# Redesigning a minibinder against a bacterial PTS IIB component

The target was the IIB component of a bacterial mannose/fructose/sorbose family PTS system.

Target sequence: MITLVRVDNRLIHGQVVEAWLPFLKVSRVVVADDEAASSPLIRAAMALAVQSAIEVQILPLSQVDFAALSKDGVRTLVLLRDVASVPFAHAHGLAMDELNLGNVHFGTGRRQVSPSVFLAEAELTTLQQLADQGVRVAARAVPAEKPVDLPDLRERWAKAG

Starting binder: MSEEGKREEKKLREFMKNLTTEELEEFFDFLLEFTGAPKEYYKKKFNKVKATGSIEKLKEFIVAFVMAQR

Backbone model:
């Protein structure tokens, strides 16, 4: 059971470990990211940061069996580094009622739409396409924050320009 | 230092035991991302310790950093 799909440029970090993992009551965290997966040291460091009762998988995007993760009944947080990776995971069977935008850093062509989220026009297009397929998109850095939904994110993006 | 803090420190030292200087630098970069600590400030301090050429001083720096962040 996928409890959350989160976009976070920092992947596993303090907010995830201290706030999201306990809030979601997950037994498994899956990081689907080529860069993180390519470093044995970073994989070991991420596993060290998460309590031993929680299974940690850190795999290249194309090597994650998203359909199996969605069906095996294990409460799972899935972390993706950026918005561009979400369509692949979705198309390959990741159960995604909601998409959480947690941390998307400043970058060329991006405008700030929440304290922790900057988006480019292409990313808004991708998010809208996911929303058109039934995915509820919202920005929410930590569980205590009120989510900012996609219509509000789009409005903020337009005004920032 | 609490007993929990001592266990955390021991686990951290065991993790770093056989790391090279390059691996310690990569690990410290991860710790900066993980904690959200000011990167420019701490990378400058890290680099000063690295310049001494002592891998053990570098490990002690990282331990001090982690324990201060809690």
């Amino acid at each position: 059971m996928i409890t959350l799909v989160r976009v976070d440029n920092r992947l596993i970090h303090g907010q995830v470990v201290e706030a999201w993992l306990p809030f979601l009551k997950v037994s498994r965290v899956v990081v689907a990211d080529d860069e993180a997966a390519s470093s044995p040291l970073i994989r070991a460091a991420m596993a060290l940061a998460v309590q031993s009762a929680i299974e940690v998988q850190i795999l290249p995007l194309s090597q994650v069996d998203f359909a199996a993760l969605s069906k095996d009944g294990v409460r799972t947080l899935v972390l993706l580094r950026d918005v561009a990776s979400v369509p692949f995971a979705h198309a390959h069977g990741l159960a995604m009622d909601e998409l959480n935008l947690g941390n998307v850093h400043f970058g060329t062509g991006r405008r700030q739409v929440s304290p922790s989220v900057f988006l480019a026009e292409a990313e808004l297009t991708t998010l809208q396409q996911l929303a058109d397929q039934g995915v509820r998109v919202a920005a929410r850095a930590v569980p205590a924050e009120k989510p900012v939904d996609l219509p509000d994110l789009r409005e903020r993006w337009a005004k920032a320009g | 230092m609490s007993e929990e803090g001592k266990r955390e420190e021991k686990k951290l030292r065991e993790f770093m035991k056989n790391l090279t200087t390059e691996e310690l630098e990569e690990f410290f970069d991860f710790l900066l991302e993980f904690t959200g600590a000011p990167k420019e400030y701490y990378k400058k301090k890290f680099n000063k310790v690295k310049a001494t050429g002592s891998i053990e001083k570098l490990k002690e720096f990282i331990v001090a950093f982690v324990m201060a962040q809690r």

The structures and binding effects below, however plausible, were predicted and never measured.

## Round 1: F15→A/F27→W/F30→W/F34→L

Four binder phenylalanines were replaced. F15 lay against the target's L41, A44, A45 and L48, F27 against A45, and F30 against I42, A45 and M46. F34 reached target I12, H13, G14, V17 and A49.

Introduced into the starting binder, these replacements produced a large loss in predicted binding, and no reliable pose emerged. Shrinking two hydrophobic side chains while enlarging two others may have left both gaps and clashes.

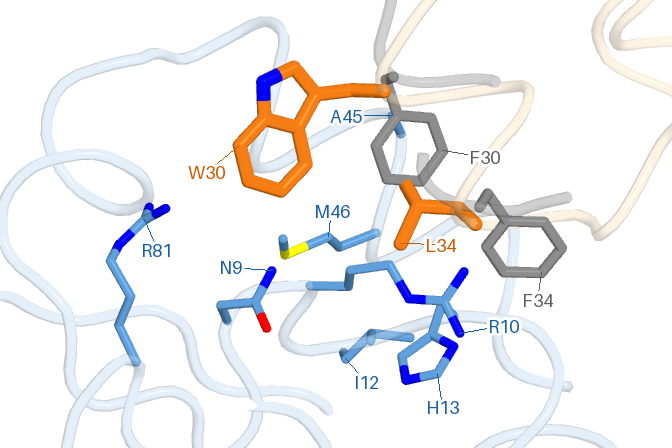
Binder F34→L/F30→W near target I12, H13, A45 and M46, with old side chains gray, new ones orange and target residues blue. Dashes in these pictures mark polar contacts in a single prediction; the discussion ignores those that don't recur across predictions.

## Round 2: F15→M/E33→Y

Binder F15 covered the target helix from L41 to L48, while E33 formed a salt bridge and a backbone hydrogen bond with target R10. With this pair replaced, the binder ended up binding far worse in the prediction, without a dependable placement. Methionine lacks a flat ring and tyrosine lacks a negative charge, so either could have contributed.

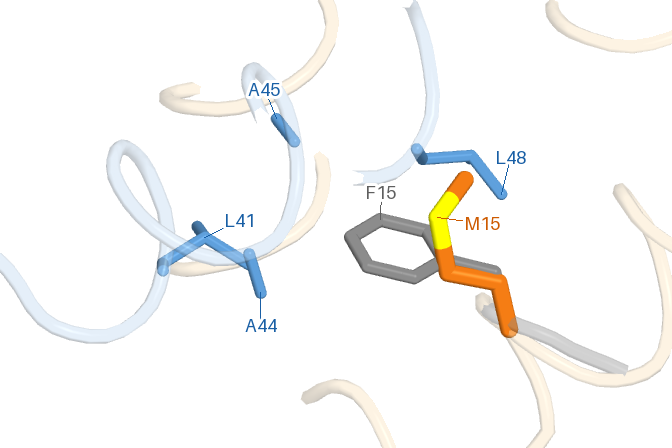
Binder F15→M, laid onto the parent's pose, with target L41, A44, A45 and L48.

## Round 3: L19→F/E26→Y

L19, in a binder loop, touched target L41. Binder E26 hydrogen-bonded to target S39 and leaned on L41 and I42. On a quick pass, the replacements seemed to hurt predicted binding badly. The complex could not be modelled with confidence, perhaps because two added rings crowded target L41.

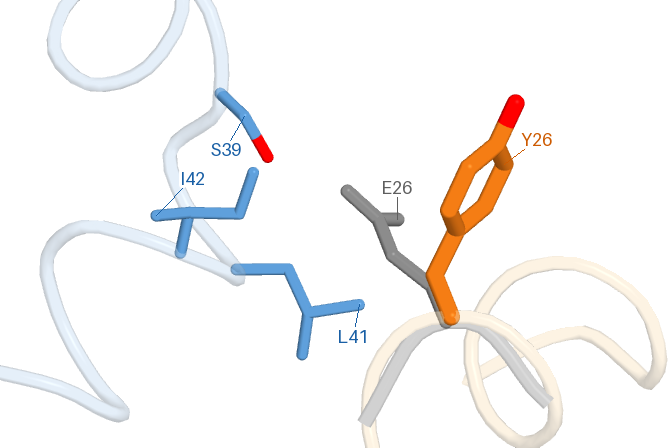
Binder E26→Y beside target S39, L41 and I42.

## Round 4: E33→N/F34→W/T35→E/G36→E

Around the end of the binder's second helix, E33 paired with target R10, which T35 and G36 only grazed. Binder F34 shared a backbone hydrogen bond with target G14. In this variant, the modelled interaction was weakened and the pose became uncertain. New glutamates near the positive R10 were evidently not enough to make the combination work.

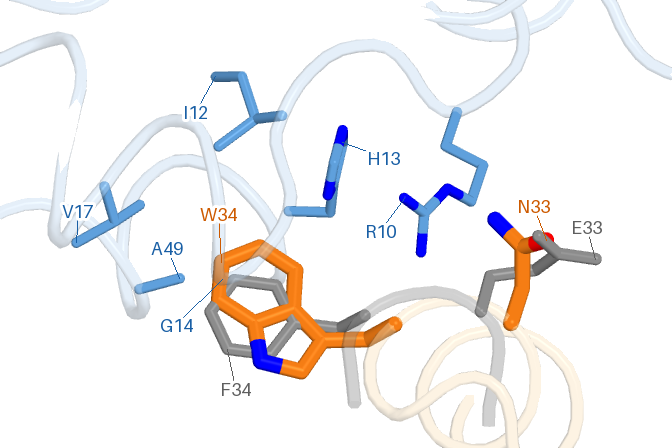
Binder F34→W/E33→N with target R10, I12, H13, G14, V17 and A49.

## Round 5: K11→N/E14→A/E26→T/F30→D

Binder K11 rested on target L48, and E14 had no lasting partner. Binder E26 bonded to target S39, and F30 covered target I42, A45 and M46. Introducing these replacements sharply lowered the predicted affinity and left no trustworthy pose. Aspartate on a greasy patch was a plausible cause, since burying a charge is costly, but it was not tested alone.

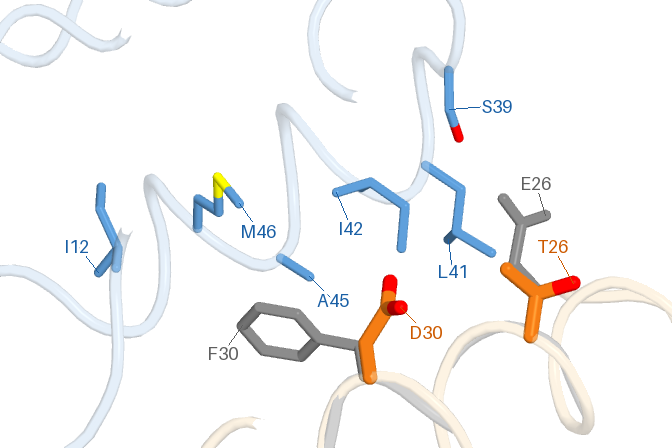
Binder F30→D/E26→T, laid onto the parent's pose, near target S39, L41, I42, A45 and M46.

## Round 6: L19→A/E33→Q

Binder L19 met target L41, and binder E33 paired with target R10. Placed in the parent, still the starting design, the replacements produced a steep loss in computed binding. With no reliable structure, the reason was a guess: alanine offers less hydrophobic surface, and glutamine cannot form a salt bridge.

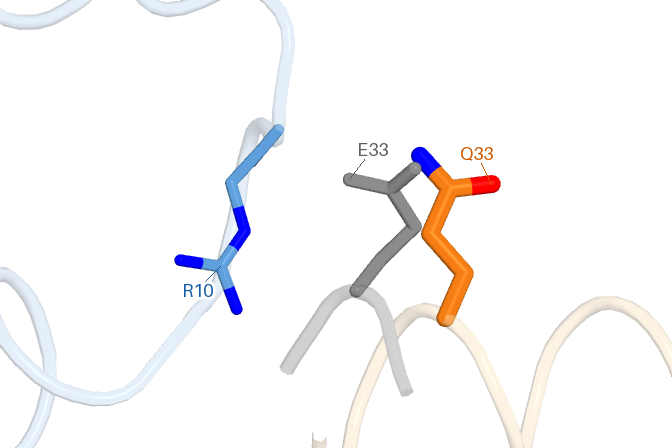
Binder E33→Q next to target R10.

## Round 7: F27→M/E33→Q

The same replacement opposite target R10 was now combined with one at binder F27, which sat on target A45. As for this pairing, the binder ended up with much poorer predicted binding and no settled pose. Every variant lacking E33 had fared worse, hinting that its charge mattered in the starting pose, though none changed it alone.

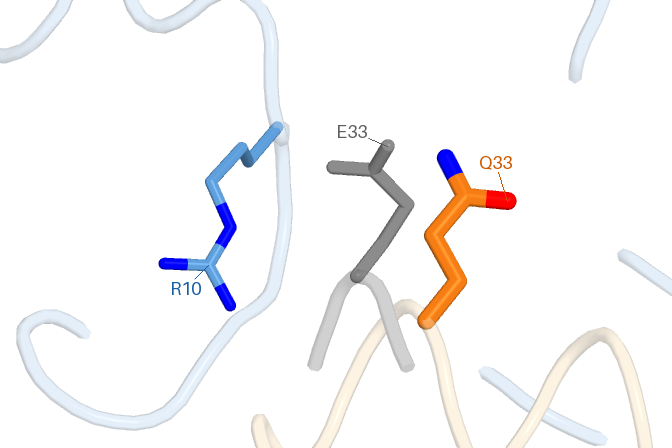
Target R10 and the binder's E33→Q replacement.

## Round 8: F30→Y/T35→Q

Binder F30 lay across target I42, A45 and M46, while binder T35 only brushed target R10. At first look, these replacements seemed to help predicted binding greatly, and the variant became the parent.

The pose shifted. Y30 now touched target L41 and I42, and Q35 met target A49. Binder E4 and E8 gained hydrogen bonds to target S52, binder F15 traded target A45 and L48 for P40, and binder E23 left L41. The gain probably came from this broad reseating more than from any single contact.

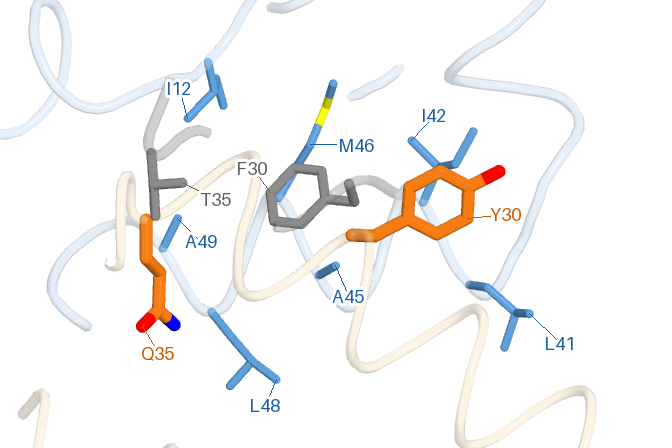
Binder F30→Y/T35→Q with target L41, I42, A45, M46 and A49.

## Round 9: L12→E/Y30→F

In the new parent, L12 skimmed target L48 and Y30 rested on target L41 and I42. In the variant, the predicted interaction was greatly weakened.

The pose moved again. F30 returned to target I42, A45 and M46, E12 made no steady contact, and the bonds to target S52 vanished. Phenylalanine at position 30 may have favored the original seating, although E12 could have shared the blame.

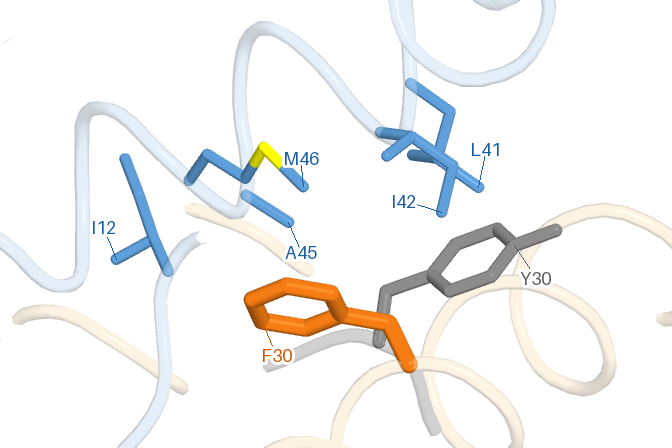
Binder Y30→F among target I12, L41, I42, A45 and M46.

## Round 10: E8→T/F27→L/Y30→E/F34→L

The parent's E8 bonded to target S52. Its aromatic residues lined the target helix, with F27 on L41, A44, A45 and L48, Y30 on L41 and I42, and F34 on I42, A45 and M46. Introducing the replacements lowered the expected affinity drastically, and no convincing pose remained. Removing three rings and putting a charge among them likely dismantled the hydrophobic center of the interface.

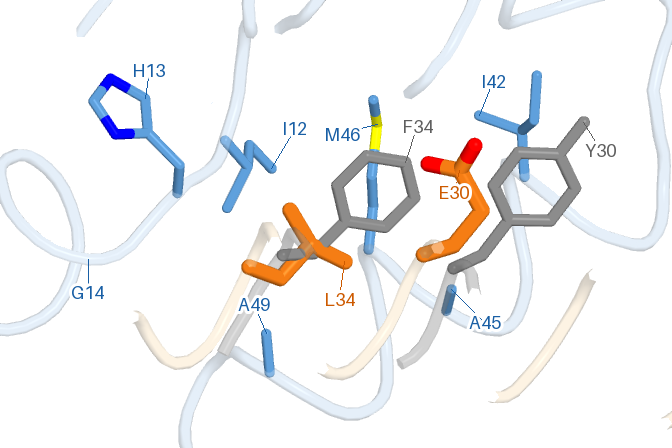
Binder F34→L/Y30→E near target I12, I42, A45, M46 and A49.

## Round 11: L31→W/V66→M

Binder L31 touched target A45 and L48, and V66, on the binder's fourth helix, also met L48. Introduced into the parent, the replacements produced a heavy loss in predicted binding. No clear placement was found, possibly because the space around target L48 could not take larger side chains.

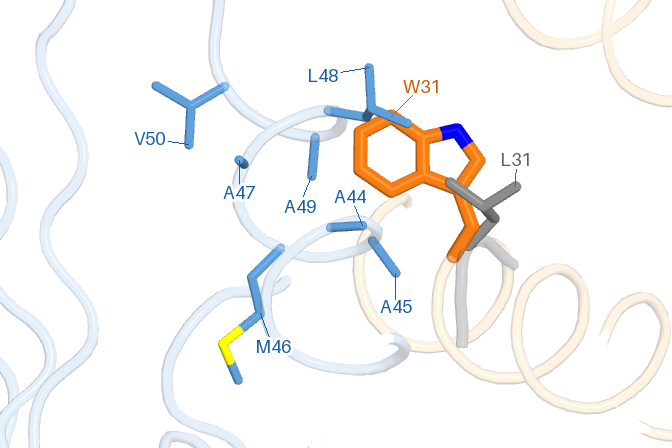
Binder L31→W, laid onto the parent's pose, beside target A44 through V50.

## Round 12: Y30→F/L32→I

Binder Y30 contacted target L41 and I42, whereas L32 had no regular target contact. This time the binder ended up binding far worse in the model.

I32 stayed clear of the target, but the pose shifted, F30 regained its original partners, and the bonds to target S52 broke. The resemblance to round 9, despite a different companion replacement, pointed to position 30 as the likely control on the pose.

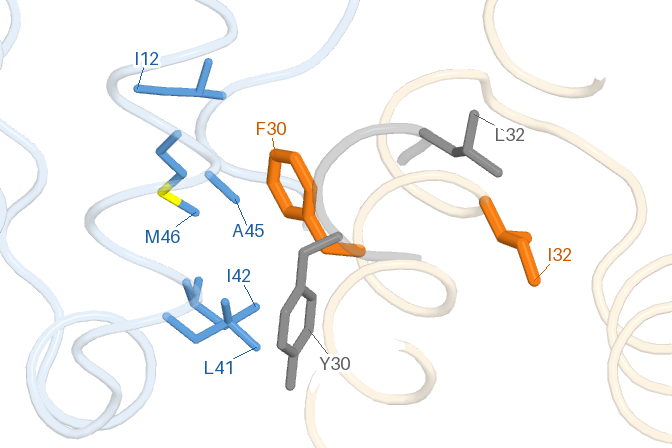
Binder Y30→F/L32→I with target I12, L41, I42, A45 and M46.

## Round 13: G5→L/Y30→L

Binder G5 had no stable contact with the target, and Y30 again started on target L41 and I42. A quick pass suggested that the pair was neutral for predicted binding, so the parent stayed.

L5 found no partner, while L30 kept the tyrosine's contacts. Apparently neither the hydroxyl nor the ring was essential. The contacts did not explain why phenylalanine behaved so differently from both.

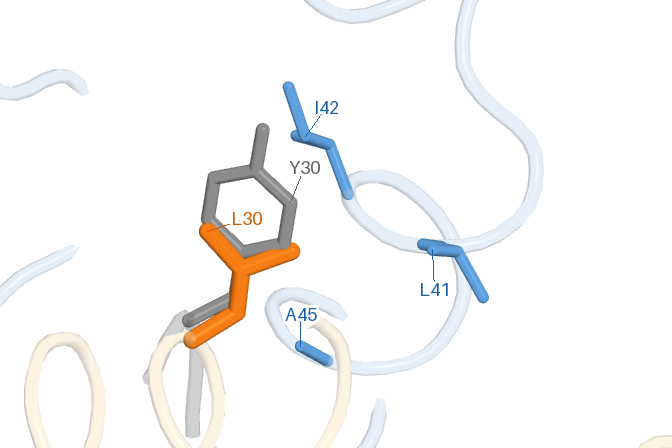
Binder Y30→L against target L41, I42 and A45.

## Round 14: E26→T/Q35→T

In the parent, E26 touched target L41 and Q35 touched target A49. In this variant, the predicted interaction was strengthened, and both replacements were carried forward.

The threonines kept those partners, and binder F34 picked up target I12. Short, partly nonpolar side chains may have suited these hydrophobic neighbors better than long polar ones. Restoring T35 also suggested that round 8's gain had not depended on glutamine.

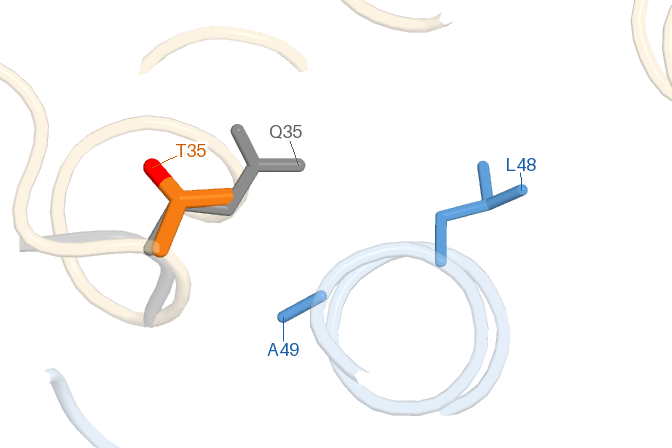
Binder Q35→T beside target L48 and A49.

## Round 15: L32→I/L58→I

Neither binder leucine was in steady contact with the target. Introducing the isoleucines kept the predicted affinity about level, and the parent was retained. Both remained off the interface, which probably explained the indifference, although binder R70 lost a hydrogen bond to the backbone of target V50.

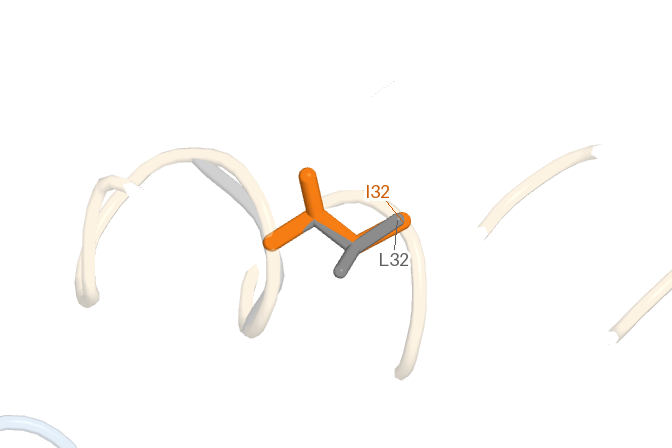
Binder L32→I, with no target residue close enough to draw.

## Round 16: E40→G/L58→I/F65→W/Q69→R

E40 sat in the binder's third helix and the others in its fourth, all without lasting target contacts. Added to the parent, the replacements produced a gain in predicted binding and were kept.

None of the new residues engaged the target, but binder R70 gained contact with target L48. An indirect adjustment of the binder's tail was possible, though the contacts could not show which replacement mattered.

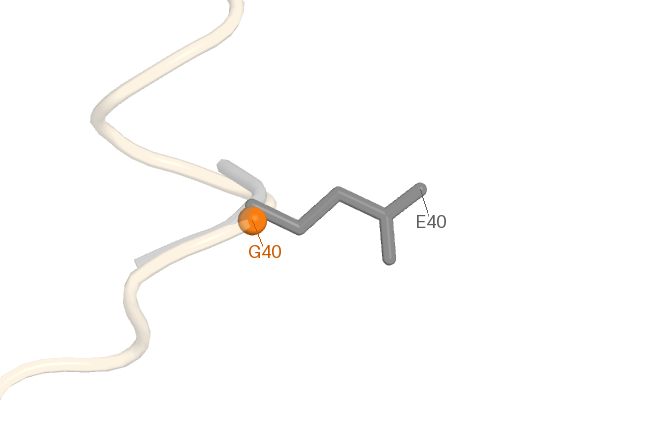
Binder E40→G, with no target residue near enough to show.

## The final design

The round 16 variant was the best overall, with a confidently modelled interface and far better predicted binding than the start. It carried E26→T/F30→Y/E40→G/L58→I/F65→W/Q69→R.

Final binder: MSEEGKREEKKLREFMKNLTTEELETFFDYLLEFTGAPKGYYKKKFNKVKATGSIEKIKEFIVAWVMARR

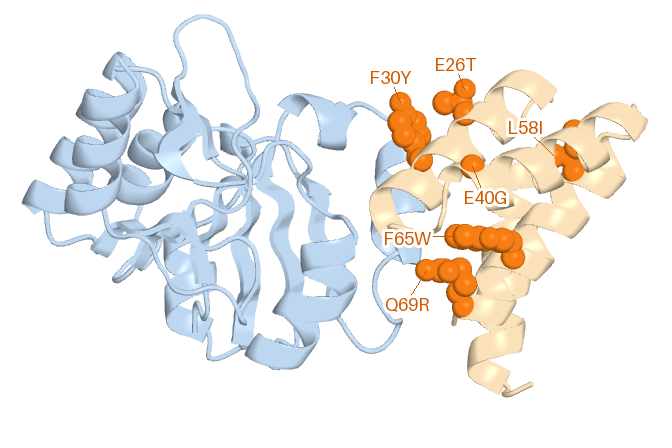
The final complex, with the target pale blue, the binder pale orange and side chains that differ from the start as orange spheres.

## What this target wants from a binder

The predictions favored a closely fitted hydrophobic cover for the target helix from P40 to A49. Binder F15, F27 and F34 supplied rings over target L41, I42, A44, A45 and M46. Medium aliphatic side chains completed the cover, with binder L19 on target L41, and binder L31 and V66 on target L48.

At binder position 30, the models preferred tyrosine or leucine, seated on target L41 and I42, to phenylalanine. Compact threonines did well together at binder positions 26 and 35. Polar side chains served the rim, where binder E8 hydrogen-bonded to target S52 and binder R70 to the backbone of target L48 and V50.

The predictions argued against acidic residues at binder position 30, stripping out the aromatic side chains, and adding bulk around target L41 or L48. Each warning came from replacements made in groups, so it applied more firmly to those combinations than to any one residue.